The target is the tail terminator from Gemmata.

Target sequence: MSDAKFEEWRELFGKAIDAPEVVTFLAKYPEHKIDKPSDGRQHVVAKKHGLELVFGLPDGSHAGGGSARQRVLITAFLNSEAVPKFKSFADLPLGLTFSDGHDELTAKLGAPERVWTADGGAVRSARWRVGDLLLDADYRADQSGTRVFTLMIPTVVKS

Starting minibinder: MKFSYFEKHMLKKDGEILEENPKEKSKIEDIEVNYIYKVKYEGKKYILYLNAEYEVFYVEEIKE

All structures, and all verdicts on whether binding rises, falls or holds, are computed rather than measured.

## Design 1

Problem: Binder Lys12 and Glu55 form salt bridges with target Asp138 and Arg147, respectively. Suppose Lys12Phe and Glu55Leu are present. Is the binder predicted to become poorer?

Solution: Yes, far poorer, so the start remains the running best. No reliable bound pose emerges, plausibly because hydrophobic side chains cannot replace either charge pair.

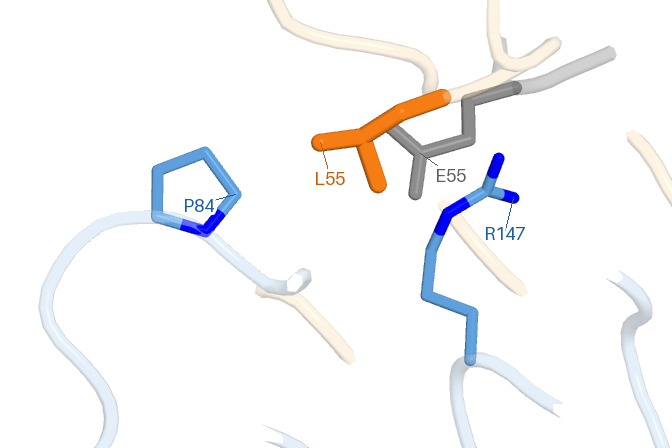
Glu55Leu is shown with the old side chain in gray, the new one in orange, and target Pro84 and Arg147 in blue. Dashes in these pictures mark polar contacts in a single prediction; the discussion ignores those that don't recur across predictions.

## Design 2

Problem: Binder His9 rests against target Phe77 and Thr150 and hydrogen-bonds to Asp136, while binder Lys12 pairs with target Asp138. Should we expect His9Asn with Lys12Arg to bind worse than the running best?

Solution: No, it is predicted to bind better, and both substitutions carry forward. Asn9 only grazes target Phe77 and Asp138. Arg12 keeps the salt bridge and adds a hydrogen bond to target Ser125, although this design alone cannot apportion credit.

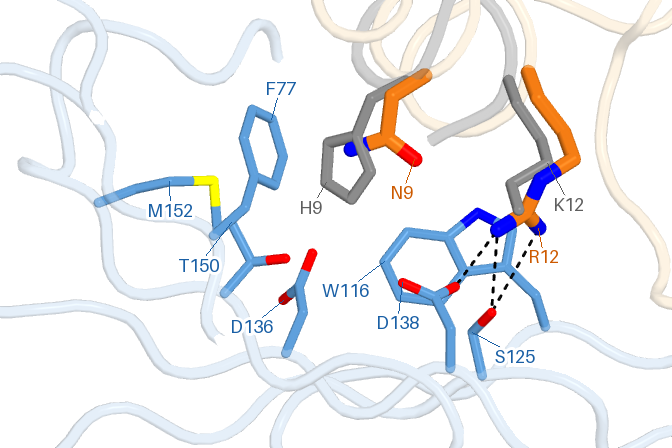
His9Asn and Lys12Arg appear with target Phe77, Ser125, Asp136 and Asp138.

## Design 3

Problem: Binder Asn9 lightly contacts target Phe77 and Asp138. With Asn9His, does the modelled binder become less sticky?

Solution: Yes, less sticky in the prediction, so Asn9 stays. Histidine regains its contacts with target Phe77, Thr150 and Asp136, but binder Arg12 loses its bond to target Ser125, and binder Lys13 sits near the like-charged target Arg127. In this background, histidine may unsettle its neighbours.

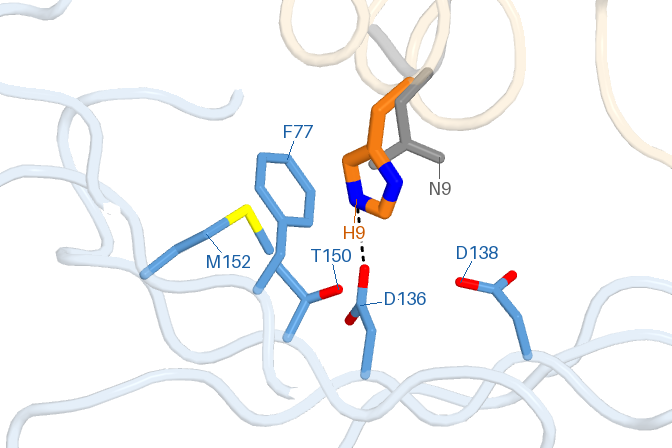
Asn9His appears with target Phe77, Asp136 and Thr150.

## Design 4

Problem: Binder Lys13 pairs with target Asp136 and Asp138, lies against Trp116, and makes backbone hydrogen bonds to Arg114 and Trp116. Binder Glu55 pairs with target Arg147. Suppose Lys13Trp and Glu55Pro are present. Is a poorer binder predicted?

Solution: Yes, a far poorer one, and neither is kept. The binder cannot be placed with confidence. Lost salt bridges probably matter, though tryptophan's bulk or proline's rigidity could contribute.

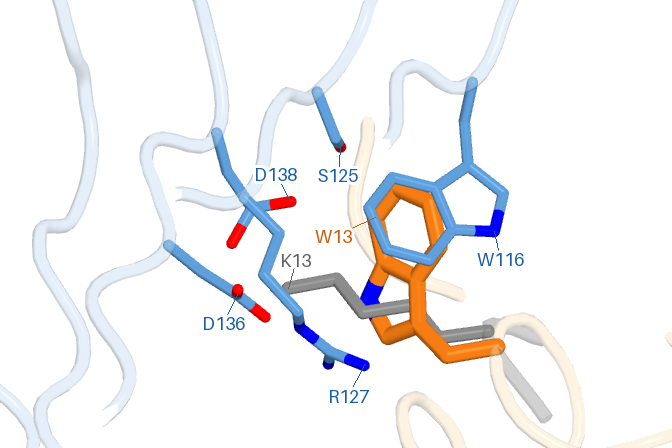
Lys13Trp is laid onto the earlier pose beside target Trp116, Asp136 and Asp138.

## Design 5

Problem: Binder Lys13 bridges target Asp136 and Asp138 beside Trp116. Should we expect the Lys13Arg variant to bind worse than the running best?

Solution: Yes, predicted binding is far worse, with no dependable pose, and Lys13 stays. Positive charge alone is insufficient here. Arginine's broad guanidinium group may not fit where lysine's compact amino group reaches both aspartates.

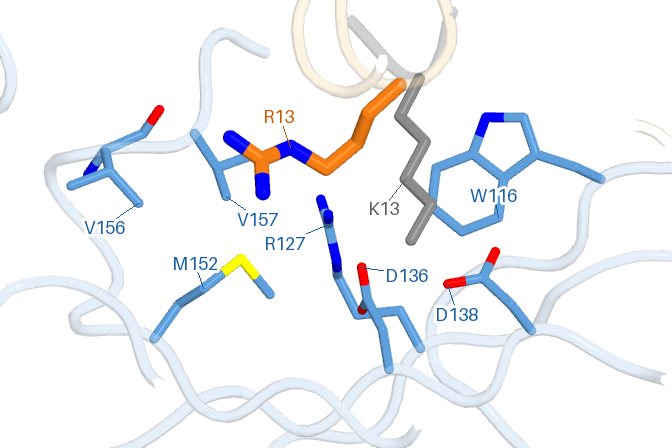
Lys13Arg is overlaid on the earlier pose near target Trp116, Arg127, Asp136 and Asp138.

## Design 6

Problem: In a binder loop, Glu53 pairs with target Arg147 and hydrogen-bonds to the Ala141 backbone. Binder Tyr54 lies against target Ala118 and Arg124. With Glu53Tyr and Tyr54Asp, is the binder predicted to be less sticky?

Solution: Yes, much less, and both are dropped. No trustworthy complex emerges. The pair probably sacrifices both a salt bridge and aromatic packing, but their separate costs are unknown.

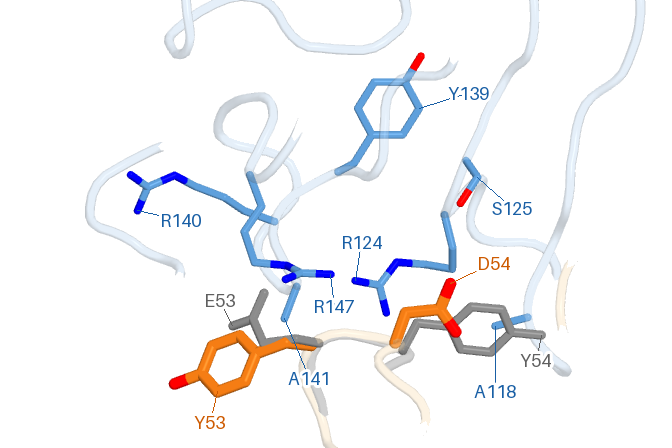
Glu53Tyr and Tyr54Asp are laid onto the earlier pose near target Ala118, Arg124, Ala141 and Arg147.

## Design 7

Problem: Binder Lys13 lies along target Trp116 while reaching Asp136 and Asp138. Suppose Lys13Phe is present. Does the modelled binder become poorer?

Solution: Yes, far poorer by prediction, without a reliable pose, so lysine remains. A ring might suit the target's tryptophan, but it offers the aspartates no countercharge. Together with the arginine result, this suggests the site needs both lysine's charge and its shape.

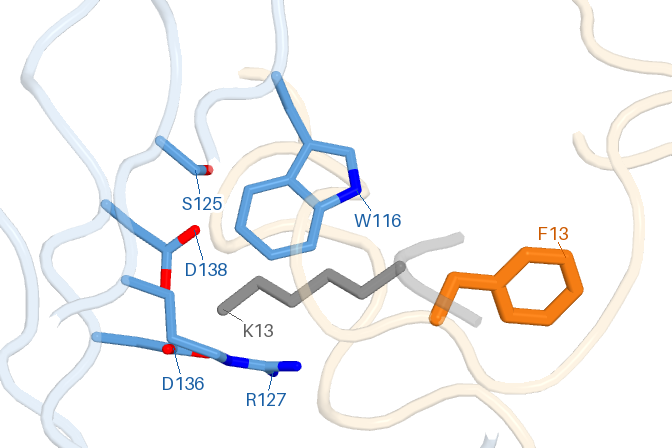
Lys13Phe is overlaid on the earlier pose beside target Trp116, Asp136 and Asp138.

## Design 8

Problem: The backbones of binder Ala52 and Glu53 hydrogen-bond to target Arg124, and the glutamate pairs with target Arg147. Should we expect Ala52Arg with Glu53Met to bind worse?

Solution: Yes, far worse in the prediction, and neither carries forward. The bound position is uncertain. Removing an acid and adding a base plausibly makes this loop a poor partner for the target's arginines.

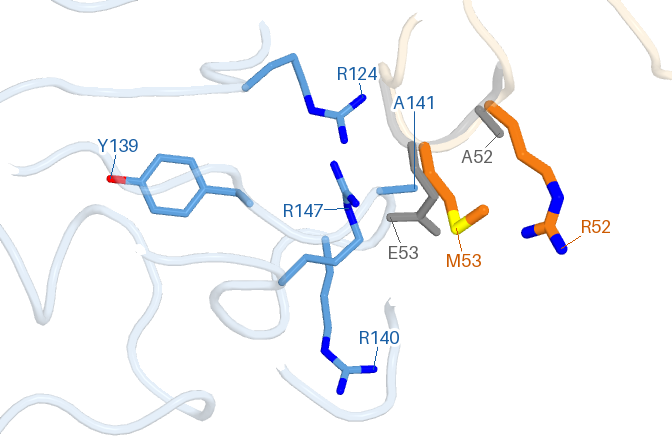
Ala52Arg and Glu53Met are laid onto the earlier pose near target Arg124, Ala141 and Arg147.

## Design 9

Problem: Binder Tyr54 contacts target Ala118 and Arg124 and hydrogen-bonds to the Thr117 backbone. With Tyr54Leu, does the modelled binder become less sticky?

Solution: Yes, predicted stickiness falls sharply, and Tyr54 stays. No convincing pose is found. Leucine has neither a flat ring nor a hydroxyl, which suggests that this site needs more than a hydrophobic side chain.

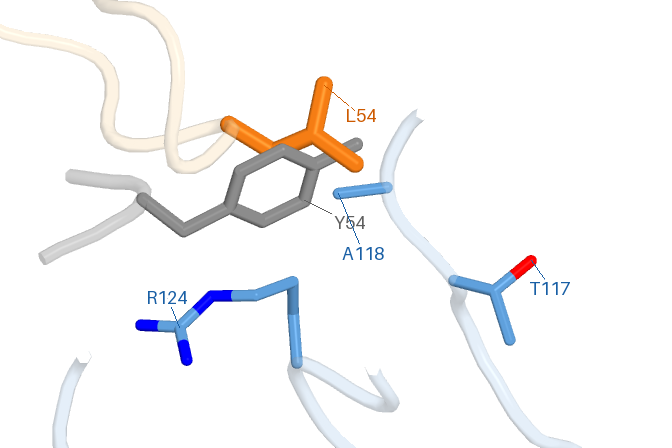
Tyr54Leu appears with target Thr117, Ala118 and Arg124.

## Design 10

Problem: Binder Glu7, in the helix, pairs with target Arg41 but lies near Asp39. Binder Glu20, on a strand, lies near target Asp119. Suppose Glu7Met and Glu20Asp are present. Is a poorer binder predicted?

Solution: No, one about as good, and the running best is unchanged. Met7 rests against target Arg41 and His62, and binder Phe6 gains contact with target His62 and Ile74. Asp20 still faces a like charge. New packing may offset the lost salt bridge.

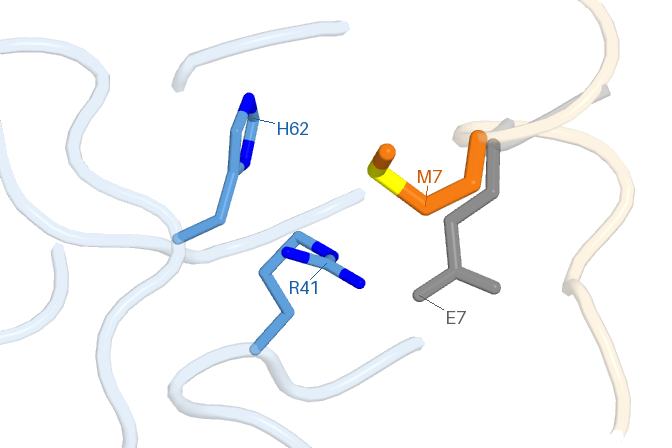
Glu7Met appears with target Arg41 and His62.

## Design 11

Problem: Binder Met10, in the helix, brushes target Val156, and binder Asn21, in a loop, brushes target Asp119. Should we expect Met10Pro with Asn21Ile to bind worse than the running best?

Solution: Yes, computed binding is far worse, with no settled pose, and both are discarded. Such light contacts hardly explain the loss. Proline lacks the backbone hydrogen a helix needs and may distort this one, though its effect is not isolated.

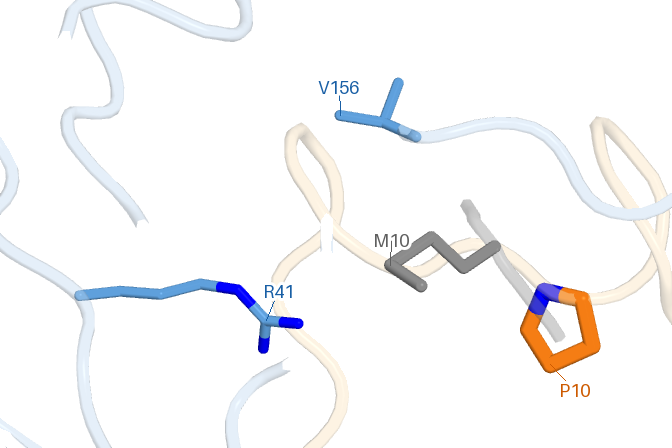
Met10Pro is overlaid on the earlier pose near target Arg41 and Val156.

## Design 12

Problem: Binder Arg12 pairs with target Asp138 and hydrogen-bonds to Ser125. With Arg12Glu, is the binder predicted to be less sticky?

Solution: Yes, far less, so Arg12 remains. The binder has no reliable placement. Reversing the charge probably turns attraction to target Asp138 into repulsion, whereas lysine and arginine can both pair with it.

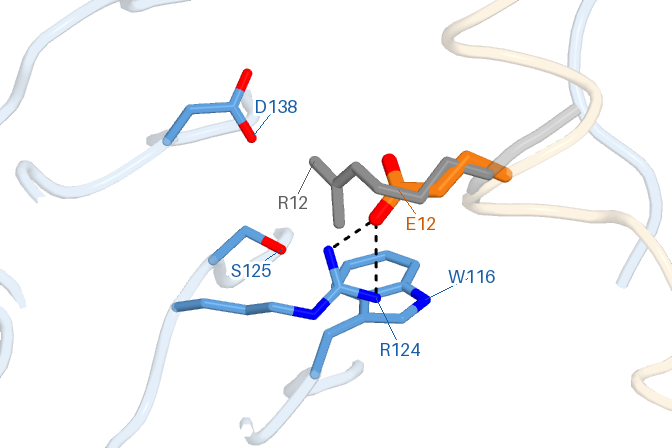
Arg12Glu appears with target Trp116, Ser125 and Asp138.

## Design 13

Problem: Binder Tyr37, on a strand, grazes target Ala118 and Asp119, while the binder's Ala52 backbone bonds to target Arg124. Suppose Tyr37Trp and Ala52Ser are present. Does the modelled binder become poorer?

Solution: Yes, much poorer by prediction, and neither is retained. No credible pose emerges, and the old contacts do not explain why. The larger ring might disturb the binder's own packing, but either substitution could be responsible.

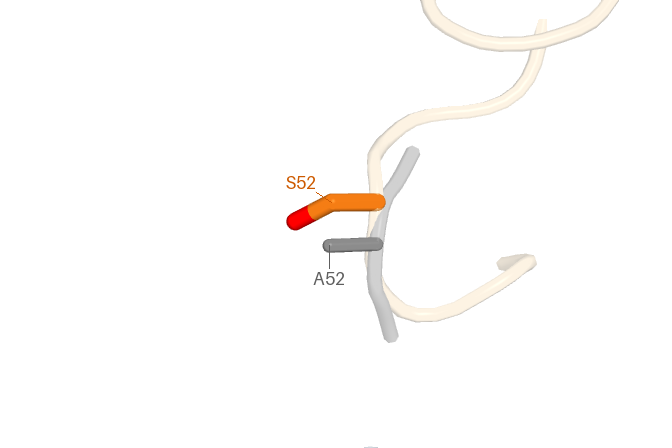
Ala52Ser is shown with no target residue close enough to draw.

## Design 14

Problem: Binder Ala52 hydrogen-bonds to target Arg124 through its own backbone. Should we expect the Ala52Gln variant to bind worse than the running best?

Solution: No, predicted binding is about the same, and alanine stays. Gln52 loses that hydrogen bond and only skims target Arg124 and Ala141. The position seems able to accommodate this longer, neutral side chain without gaining from it.

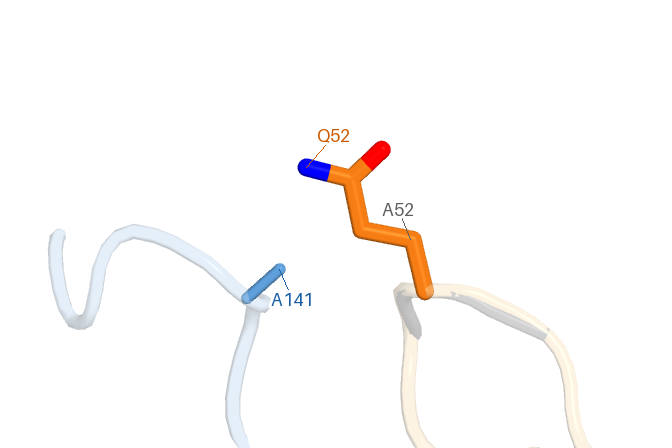
Ala52Gln appears with target Ala141.

## Design 15

Problem: Binder Tyr41, on a strand, rests against target Lys158, and binder Glu53 engages target Arg124, Ala141 and Arg147. With Tyr41Met and Glu53Lys, is the binder predicted to be less sticky?

Solution: Yes, far less, with no dependable complex, and both are dropped. Lys53 probably repels the target's arginines. Every replacement of Glu53 fares badly, but each comes with another substitution, so its importance remains an inference.

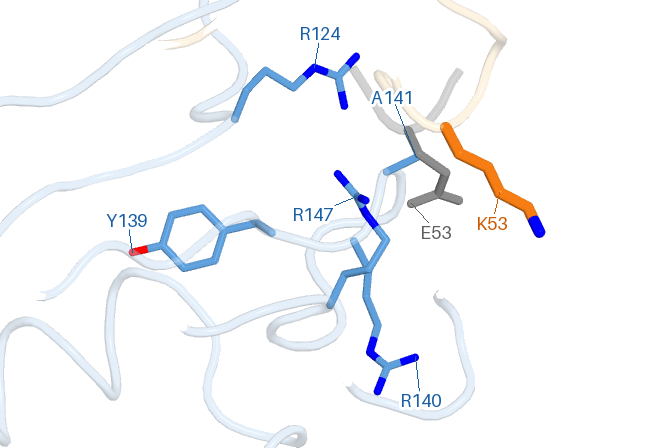
Glu53Lys appears with target Arg124, Ala141 and Arg147.

## Design 16

Problem: Binder Tyr5, early in the helix, lies against target Phe77. Suppose Tyr5Arg is present. Is a poorer binder predicted?

Solution: No, a better one, which becomes the running best. Arg5 keeps the contact with target Phe77 and adds a salt bridge to Glu52 and a hydrogen bond to Asn79. Arginine probably suits this mixed patch because its long side chain can lie against the ring while its charged tip reaches polar partners.

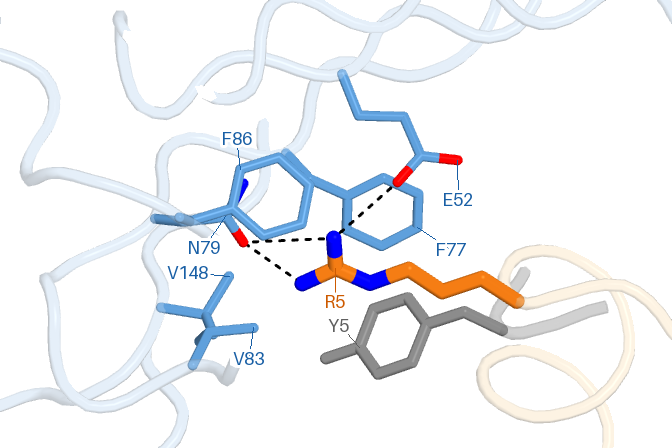
Tyr5Arg appears with target Glu52, Phe77 and Asn79.

## Design 17

Problem: Binder Asn9 now rests on target Phe77. Binder Asp14 pairs with target Arg114 and Arg127 and contacts Val157. Should we expect Asn9His with Asp14Glu to bind worse than the running best?

Solution: No, it is predicted to bind better, and both carry forward. Glu14 keeps the same partners, and His9 contacts target Phe77 and Thr150 without bonding to Asp136. Binder Met10 gains packing with target Met152, and binder Lys13 bonds to target Ser125. Since histidine alone hurts in Design 3, glutamate's extra reach or the presence of Arg5 may let the helix accommodate it differently.

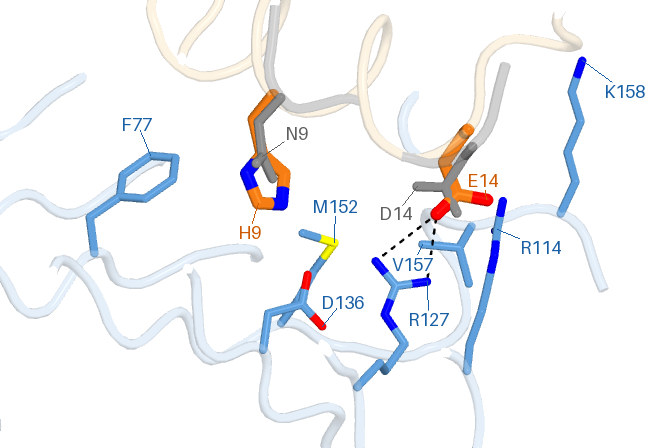
Asn9His and Asp14Glu appear with target Phe77, Arg114, Arg127 and Val157.

## Design 18

Problem: Binder Arg5 engages target Glu52, Phe77 and Asn79, while binder Glu14 engages target Arg114, Arg127 and Val157. With Arg5Leu and Glu14Asp, does the modelled binder become less sticky?

Solution: Yes, far less sticky in the prediction, and neither is kept. Leu5 retains only the contact with target Phe77. Asp14 keeps its partners, but binder Met10 loses target Met152, and binder His9 bonds to target Asp136 again. The lost polar contacts and the shorter acid may both contribute.

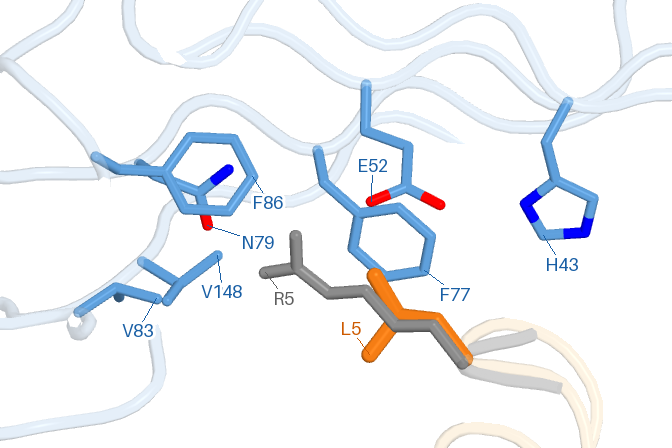
Arg5Leu appears with target Glu52, Phe77 and Asn79.

## The overall best

Design 17 is the overall best and is predicted to bind far better than the start, with a confidently modelled interface. It carries Tyr5Arg, Lys12Arg and Asp14Glu, with position 9 back at histidine.

Final sequence: MKFSRFEKHMLRKEGEILEENPKEKSKIEDIEVNYIYKVKYEGKKYILYLNAEYEVFYVEEIKE

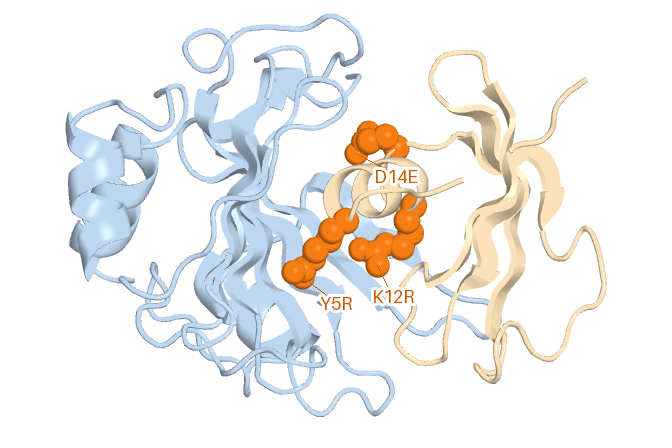
The final complex shows the target in pale blue, the binder in pale orange, and side chains that differ from the start as orange spheres.

## What this target wants

The predictions favor a binder helix whose charges complement the target's. They prefer arginine at position 5 for target Glu52, Phe77 and Asn79, and a positive side chain at 12 for target Asp138. Position 13 calls specifically for lysine, between target Asp136 and Asp138. Position 14 suits an acid, glutamate in the best design, facing target Arg114 and Arg127.

Packing accompanies these charges. Binder Phe6, never substituted, lies against target Arg41, Val54, Ile74 and Thr75, and binder Met10 against target Met152, Val156 and Val157. The choice of histidine or asparagine at binder position 9 appears to depend on the rest of the helix.

In the binder loop, the predictions favor tyrosine at 54 against target Ala118 and Arg124. They also favor acids at 53 and 55 for target Arg147, although that evidence comes only from paired substitutions. Glutamine at binder position 52 is tolerated, as is Glu7Met with Glu20Asp.

The predictions argue against replacing binder Lys13, even with arginine, reversing the charge at 12, or trading Tyr54 for leucine. Less directly, they discourage proline within the helix and positive charge in the loop that faces the target's arginines.